# Substitutions in a minibinder against a Streptomyces MarR regulator

The target is a MarR-family DNA-binding transcriptional regulator from Streptomyces.

Target sequence: MSADDRAASLREFDRWRRLTLMVGRFNQSMERMLADEFQVSLPEVLVLVELRHGPARGTRVQELSAAVGLDQSSMSRLVTRLERKGLTARVSCEHDRRGVYCALTPEGADRGERAEARCRTELTALLDAAAYDDRWAALVTRLRHEGPTAPTPTT

Starting minibinder: VDFDAFLSSLNLGGDFWDILAALFDLFRDLYNNGDDDIDDFFDFLDKVQKKLDEKGKLSDSEAMQFQQFKDGMRYMRDERRRRRRQ

Structure prediction before any mutation:
């Protein structure tokens, strides 16, 4: 790796690190709000949102794992907690043997929709506050920029 | 790299995101120095995660983030190894 390629790689890594840490702080704040107001975790809301935008009959747990970005054992435990809370139900399809499907209950659909909307307002407030934080202000400016087109990386 | 010394310097009872930032910095140093040290780093990450779990300190979102951190860094190691073989 040339010295120029190494320097560019380090800058890209440092941007990823900074973005990851900012998003992590946002997720922590969102999780506190979700626990207080909706008695769900952030990954639980992500599952409810995915199910709402998926097939009405339900989604295979394997497909949920890929969409949410969790391994299957973690997803299985999370789906079990959602089921215990009455927000999802396990559905078996007689024509799809061995498939385990997860579907929204009426309460899961309602709470998921309200939680998602609340996450949107919380995100706006978090970005507003982060715009005045020395760690994050530059990232926030780039995220909120309404230029003519999003930049495409040049190879 | 002396992972036991680095572990001793971590405040495992402190802010999760300060811990993650320190792990990012260690990975960056190992990644830039080559692959020979980096497999031991992933064993070290499992040790850190286990200790955080034992303290009951990982929320659902923090556990998700820790797993995503591990997966991203493993991807970077695997991509570098693929390119070096070619």
């Amino acid at each position: 790796m040339s010295a120029d390629d190494r320097a560019a790689s380090l800058r890209e890594f440092d941007r990823w690190r900074r973005l990851t840490l900012m998003v992590g702080r946002f997720n922590q704040s969102m999780e506190r709000m979700l626990a207080d107001e909706f008695q769900v975790s952030l990954p639980e809301v992500l599952v409810l949102v995915e199910l709402r935008h998926g097939p009405a009959r339900g989604t295979r747990v394997q497909e949920l794992s890929a969409a949410v970005g969790l391994d299957q054992s973690s997803m299985s435990r999370l789906v079990t907690r959602l089921e215990r809370k009455g927000l999802t139900a396990r559905v078996s399809c007689e024509h799809d043997r061995r498939g385990v499907y997860c579907a929204l209950t009426p309460e899961g659909a309602d709470r998921g929709e309200r939680a998602e909307a609340r996450c949107r307002t919380e995100l706006t407030a978090l970005l507003d506050a982060a715009a005045y934080d020395d760690r994050w202000a530059a990232l926030v400016t780039r995220l909120r920029h309404e230029g003519p087109t999003a930049p495409t990386p040049t190879t | 790299v002396d992972f036991d010394a680095f572990l001793s310097s971590l405040n495992l009872g402190g802010d999760f995101w300060d811990i993650l930032a320190a792990l990012f910095d260690l990975f960056r140093d190992l990644y830039n120095n080559g692959d020979d040290d980096i497999d031991d780093f992933f064993d070290f990450l499992d040790k850190v995660q286990k200790k955080l779990d034992e303290k009951g300190k990982l929320s659902d979102s923090e556990a998700m983030q820790f797993q995503q951190f591990k997966d991203g860094m493993r991807y970077m190691r695997d991509e570098r190894r693929r390119r070096r073989r070619q």

Every structure here, and every effect on binding, comes from computation and has not been measured.

## Arginine 28 to phenylalanine

Changing the binder's arginine 28 to phenylalanine sends computed binding sharply down. From helix 2, the arginine lies against the target's Leu10 and Phe13 and forms a salt bridge with its Asp14. Phenylalanine cannot pair with that acid, which may explain the loss, but the variant cannot be placed reliably enough to read its contacts. Arg28 stays.

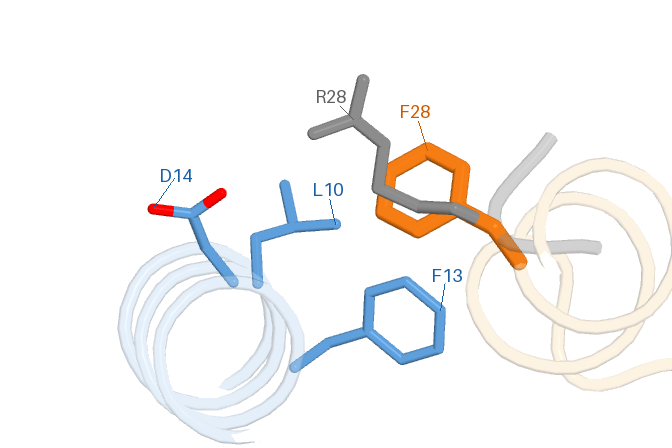
Arginine 28 to phenylalanine beside the target's Leu10, Phe13 and Asp14, with the old side chain gray, the new one orange and target residues blue. The close-ups each come from a single predicted structure, whose polar contacts are dashed; some don't hold up in repeat predictions, and the text doesn't count them.

## Tryptophan 17 to methionine

With tryptophan 17 changed to methionine, predicted affinity increases greatly. The tryptophan, also in helix 2, rests on the target's Gly24 and Arg25. Methionine keeps both and reaches Leu21 and Gln28, probably because a flexible chain follows this surface better than a rigid ring. In binder helix 4, Met64 gains contact with the target's Leu42, and Gln65 hydrogen-bonds to the backbone of target Thr20. This becomes the working design.

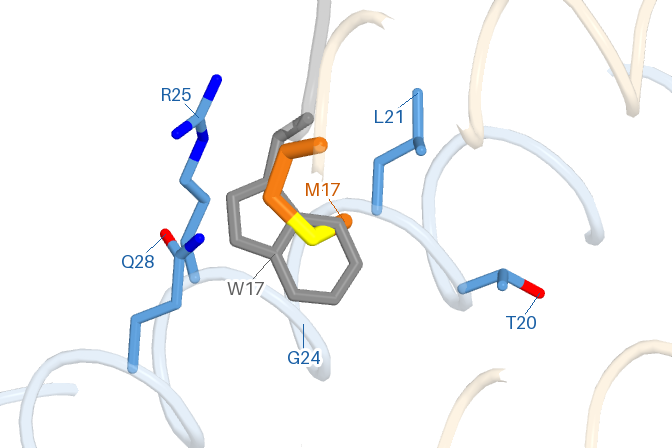
Tryptophan 17 to methionine, with the target's Thr20, Leu21, Gly24, Arg25 and Gln28.

## Aspartate 15 to proline, methionine 17 to phenylalanine

Pairing aspartate 15 to proline with methionine 17 to phenylalanine gives a variant that scores far below the working design. The target's Arg25 loses its salt bridges to the binder's loop residue Asp15 and to nearby Asp18. Phe17 touches only the target's Gly24 and Gln28, giving up Leu21 and Arg25. Either lost charge pairing or poorer packing could be responsible, and neither substitution is kept.

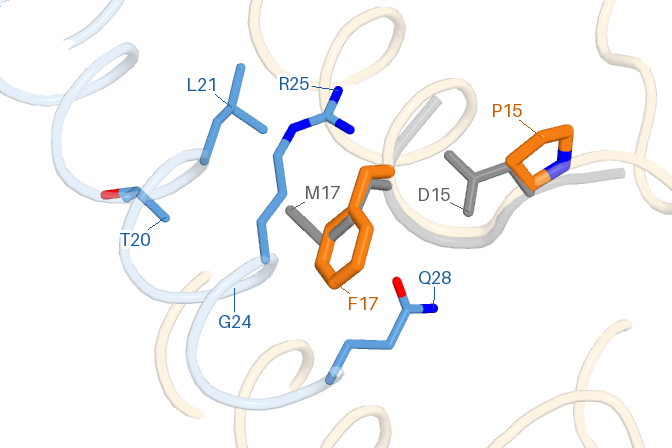
Methionine 17 to phenylalanine and aspartate 15 to proline, near the target's Leu21, Gly24, Arg25 and Gln28.

## Arginine 28 to methionine

Computed binding goes down when arginine 28 is changed to methionine. The new side chain still lies against the target's Phe13, but the salt bridge to Asp14 is gone, suggesting that nonpolar contact alone is not enough here. The binder's Ser61 also loses a backbone hydrogen bond with target Glu31. The arginine remains.

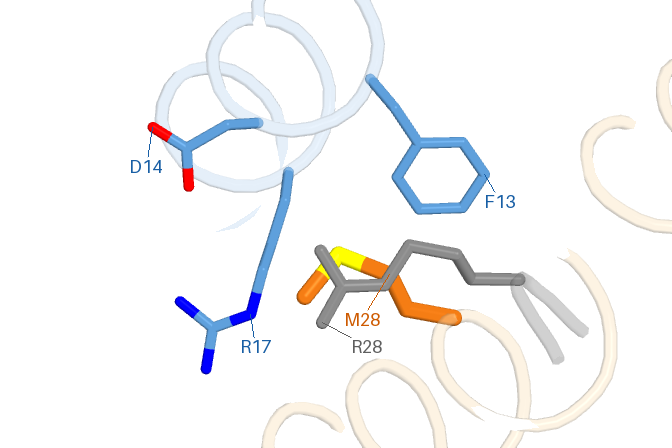
Arginine 28 to methionine, with the target's Phe13, Asp14 and Arg17.

## Alanine 21 to tyrosine, phenylalanine 27 to tyrosine, glutamine 68 to leucine

This variant combines alanine 21 to tyrosine, phenylalanine 27 to tyrosine and glutamine 68 to leucine, and predicted affinity decreases steeply. In helix 2, the tyrosines keep their predecessors' target partners, Leu21 and Phe13 respectively. In helix 4, Leu68 loses the glutamine's faint contact with target Val68 and Gly69. The bridge from binder Asp18 to target Arg25 also breaks. Added bulk may shift helix 2, though the contacts single out no cause. All three are dropped.

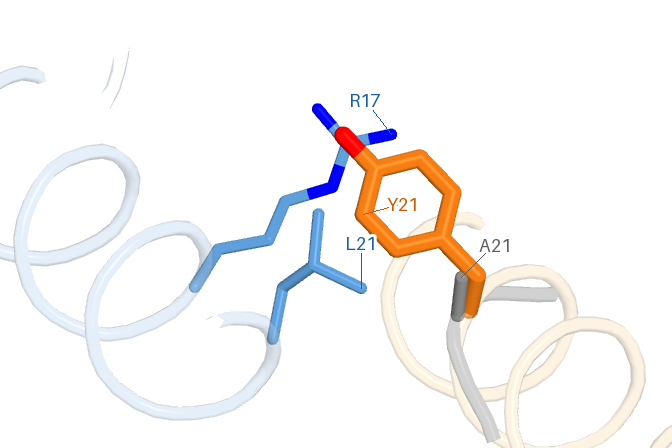
Alanine 21 to tyrosine, beside the target's Arg17 and Leu21.

## Methionine 73 to lysine

Methionine 73 to lysine scores far below the working design. The methionine extends from helix 4 to sit against the target's Trp16, whereas lysine only grazes the ring. A charged tip that prefers water is probably a poor replacement for methionine's nonpolar surface. Met73 is retained.

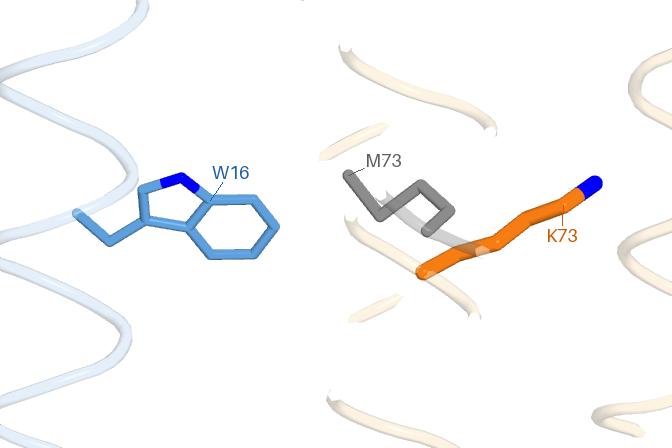
Methionine 73 to lysine, next to the target's Trp16.

## Arginine 28 to lysine

Changing arginine 28 to lysine leaves computed binding essentially unchanged. Lysine preserves both the contact with the target's Phe13 and the salt bridge to Asp14. Set beside the phenylalanine and methionine results, this suggests that the position needs a positive charge on a long stalk, which either basic residue supplies. The working design keeps arginine.

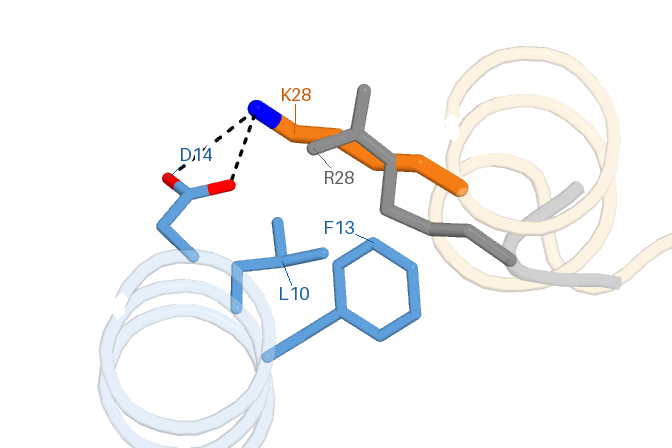
Arginine 28 to lysine, with the target's Leu10, Phe13 and Asp14.

## Methionine 17 to glutamine, aspartate 25 to isoleucine, glutamate 62 to serine

Together, methionine 17 to glutamine, aspartate 25 to isoleucine and glutamate 62 to serine bring a large decrease in predicted affinity. The more polar Gln17 no longer reaches the target's Leu21. Ile25, in helix 2, gives up a salt bridge to target Arg17, and Ser62, in helix 4, loses a marginal contact with target Gln28. The bridge from binder Arg28 to target Asp14 disappears too. The broken charge pairs are plausible causes, but the effects cannot be separated, and the variant is discarded.

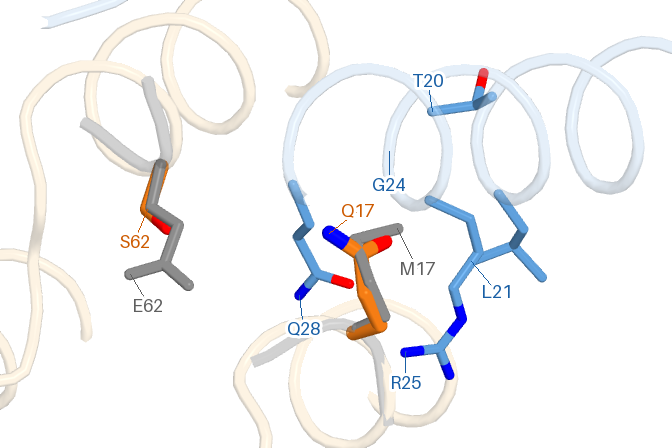
Methionine 17 to glutamine and glutamate 62 to serine, near the target's Leu21, Gly24, Arg25 and Gln28.

## Alanine 5 to glutamate, methionine 17 to tryptophan

Computed binding goes down a long way with alanine 5 to glutamate and methionine 17 to tryptophan. Position 5, in helix 1, has no lasting contact with the target either way. The restored tryptophan touches only target Gly24, and the binder's Asp18, Ala21 and Gln65 all lose interactions. Given the earlier comparison of tryptophan and methionine alone, position 17 is the likelier cause. Neither change is carried forward.

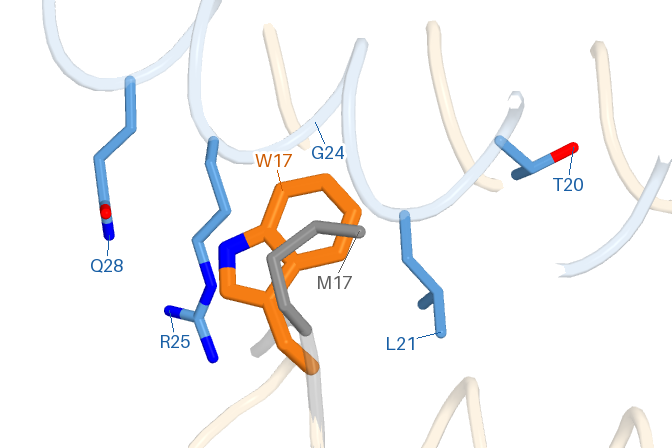
Methionine 17 to tryptophan, with the target's Thr20, Leu21, Gly24, Arg25 and Gln28.

## Phenylalanine 24 to tryptophan

When phenylalanine 24 is changed to tryptophan, the variant scores far below the working design. The phenylalanine, in helix 2, nestles among the target's Phe13, Trp16, Arg17 and Thr20. Tryptophan loses Thr20, and binder Ser61 loses its backbone hydrogen bond with target Glu31. The larger ring may be too bulky to seat well, and it is not adopted.

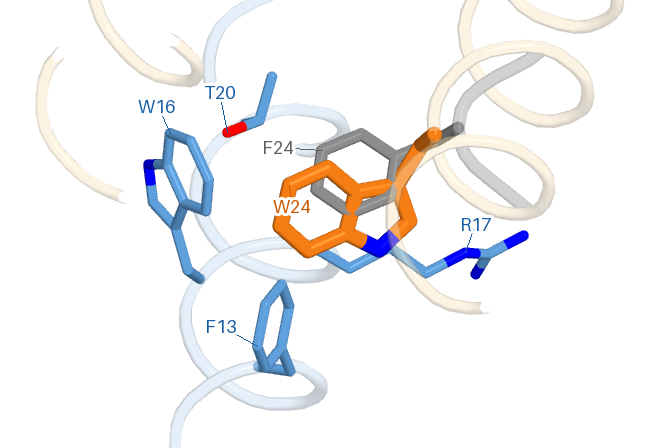
Phenylalanine 24 to tryptophan, among the target's Phe13, Trp16, Arg17 and Thr20.

## Tyrosine 31 to leucine, glutamine 65 to asparagine

Predicted affinity increases with tyrosine 31 to leucine and glutamine 65 to asparagine. In helix 2, leucine settles against the target's Phe13, which the tyrosine only brushes. In helix 4, the shorter amide trades a hydrogen bond to the backbone of target Thr20 for one to Asn27. The binder's Leu20 and Phe24 also gain contact with target Leu21, and its Arg28 with target Leu10. Helix 2 seems to fit more snugly, though neither substitution can take the credit alone. Both join the working design.

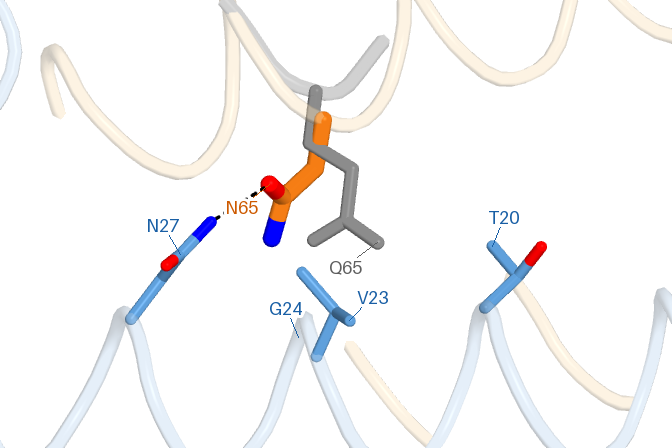
Glutamine 65 to asparagine, with the target's Thr20, Val23, Gly24 and Asn27.

## Serine 61 to threonine, glutamine 67 to asparagine

Two helix 4 substitutions, serine 61 to threonine and glutamine 67 to asparagine, make computed binding go down. Threonine keeps one hydrogen bond to the target's Glu31 but loses the backbone one, and leans on Pro43 instead of Glu31 and Leu42. Asn67 turns a fleeting contact into a hydrogen bond with the backbone of target Gly69. Meanwhile, binder Ser59 and Asp60 lose hydrogen bonds to target Glu31 and Ser41, respectively. Threonine's extra methyl may disturb this polar network. The pair is set aside.

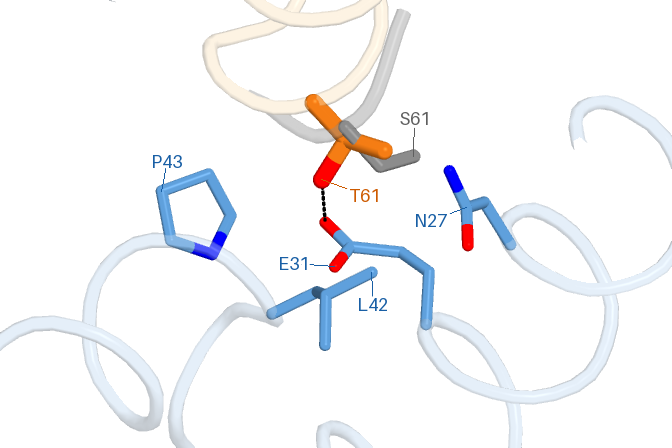
Serine 61 to threonine, near the target's Asn27, Glu31, Leu42 and Pro43.

## Isoleucine 19 to valine, phenylalanine 24 to leucine, phenylalanine 69 to methionine

The variant carrying isoleucine 19 to valine, phenylalanine 24 to leucine and phenylalanine 69 to methionine scores above the working design. Position 19, in helix 2, stays clear of the target, and position 69, in helix 4, still only skims its Trp16. Leu24 keeps all of the phenylalanine's target partners: Phe13, Trp16, Arg17, Thr20 and Leu21. A few interactions even vanish, including the bridge from binder Asp18 to target Arg25, so the contacts do not explain the gain. All three substitutions are carried forward.

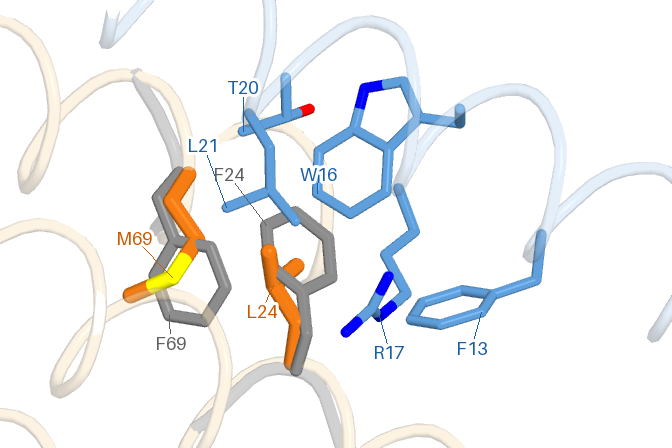
Phenylalanine 24 to leucine and phenylalanine 69 to methionine, with the target's Phe13, Trp16, Arg17, Thr20 and Leu21.

## Methionine 17 to leucine

Predicted affinity holds about level after methionine 17 to leucine. Leucine covers the target's Gly24, Arg25 and Gln28 but misses Leu21. Binder Asp15 and Asn65 lose their polar links to the target, while Ser61 regains contact with target Leu42. A medium-sized, nonaromatic hydrophobic side chain appears sufficient here. Met17 stays.

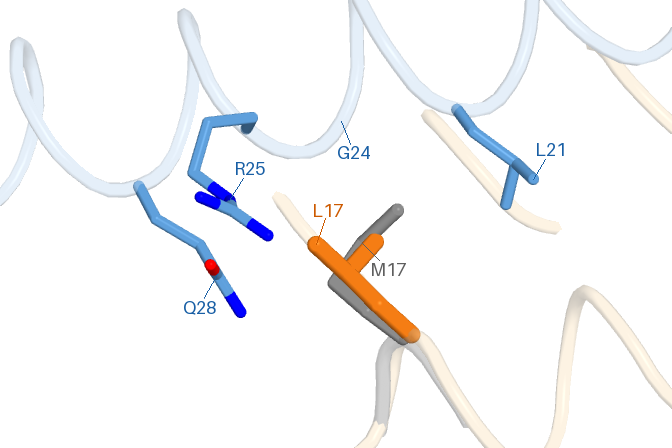
Methionine 17 to leucine, beside the target's Leu21, Gly24, Arg25 and Gln28.

## Aspartate 25 to tyrosine, asparagine 32 to valine, aspartate 60 to asparagine

With aspartate 25 to tyrosine, asparagine 32 to valine and aspartate 60 to asparagine, computed binding goes down heavily. Salt bridges from binder position 25 to target Arg17, and from position 60 in helix 4 to target Arg81, both give way to hydrogen bonds. Asn60 avoids the aspartate's repulsion with target Glu44 but loses its hydrogen bond to Ser41. Val32, in helix 2, touches target Leu10 as the asparagine does. Neutralizing the acids probably costs more than it relieves, although neither is tested alone. The working design stands.

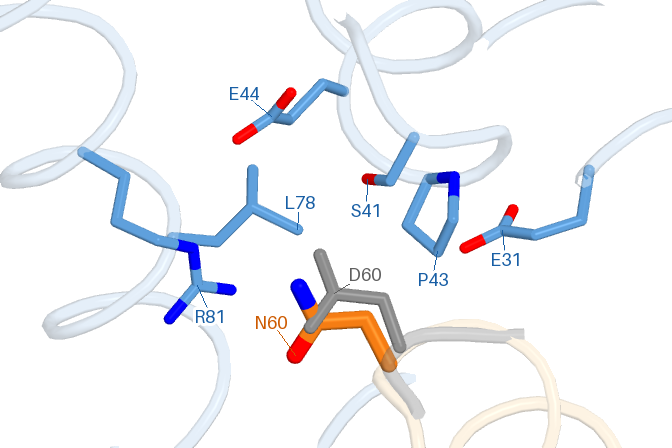
Aspartate 60 to asparagine, with the target's Glu31, Ser41, Pro43, Glu44, Leu78 and Arg81.

## The final design

The best design overall carries Met17, Val19, Leu24, Leu31, Asn65 and Met69. It scores far above the starting binder, and its interface is predicted with confidence.

Final minibinder: VDFDAFLSSLNLGGDFMDVLAALLDLFRDLLNNGDDDIDDFFDFLDKVQKKLDEKGKLSDSEAMNFQQMKDGMRYMRDERRRRRRQ

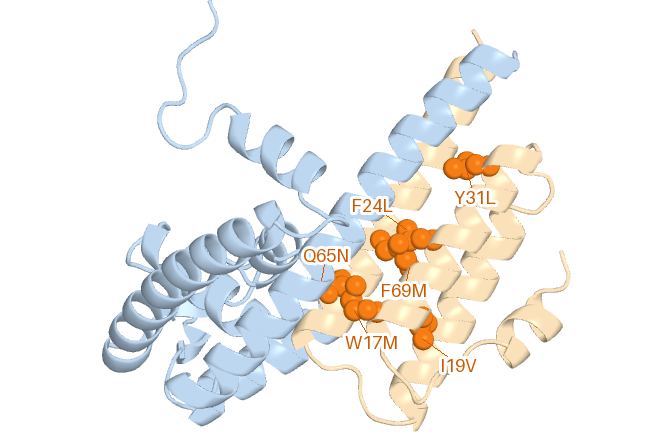
The final complex, with the target pale blue, the binder pale orange and side chains that differ from the start as orange spheres.

## What this target wants from a binder

The predictions favor hydrophobic side chains of moderate size along binder helix 2. Position 17 suits methionine or leucine over the target's Gly24, Arg25 and Gln28. Ala21 meets target Leu21, while Leu24, Phe27 and Leu31 gather around target Phe13. From helix 4, Met73 and Met76 cover target Trp16, and Met64 lies against target Leu42, Pro43 and Leu46.

Around this packing, the predictions favor complementary charges, most clearly arginine or lysine at binder position 28 opposite target Asp14. Aspartates at 15, 25 and 60 pair with the target's Arg25, Arg17 and Arg81, though the evidence for keeping them comes from combined substitutions. Binder Ser59 and Ser61 hydrogen-bond to target Glu31, and Asn65 to target Asn27.

The choices predicted to weaken binding are tryptophan at binder position 17 or 24, lysine at 73 and a nonpolar residue at 28. Variants that remove the interface aspartates or put threonine at 61 also score lower, so those changes call for caution.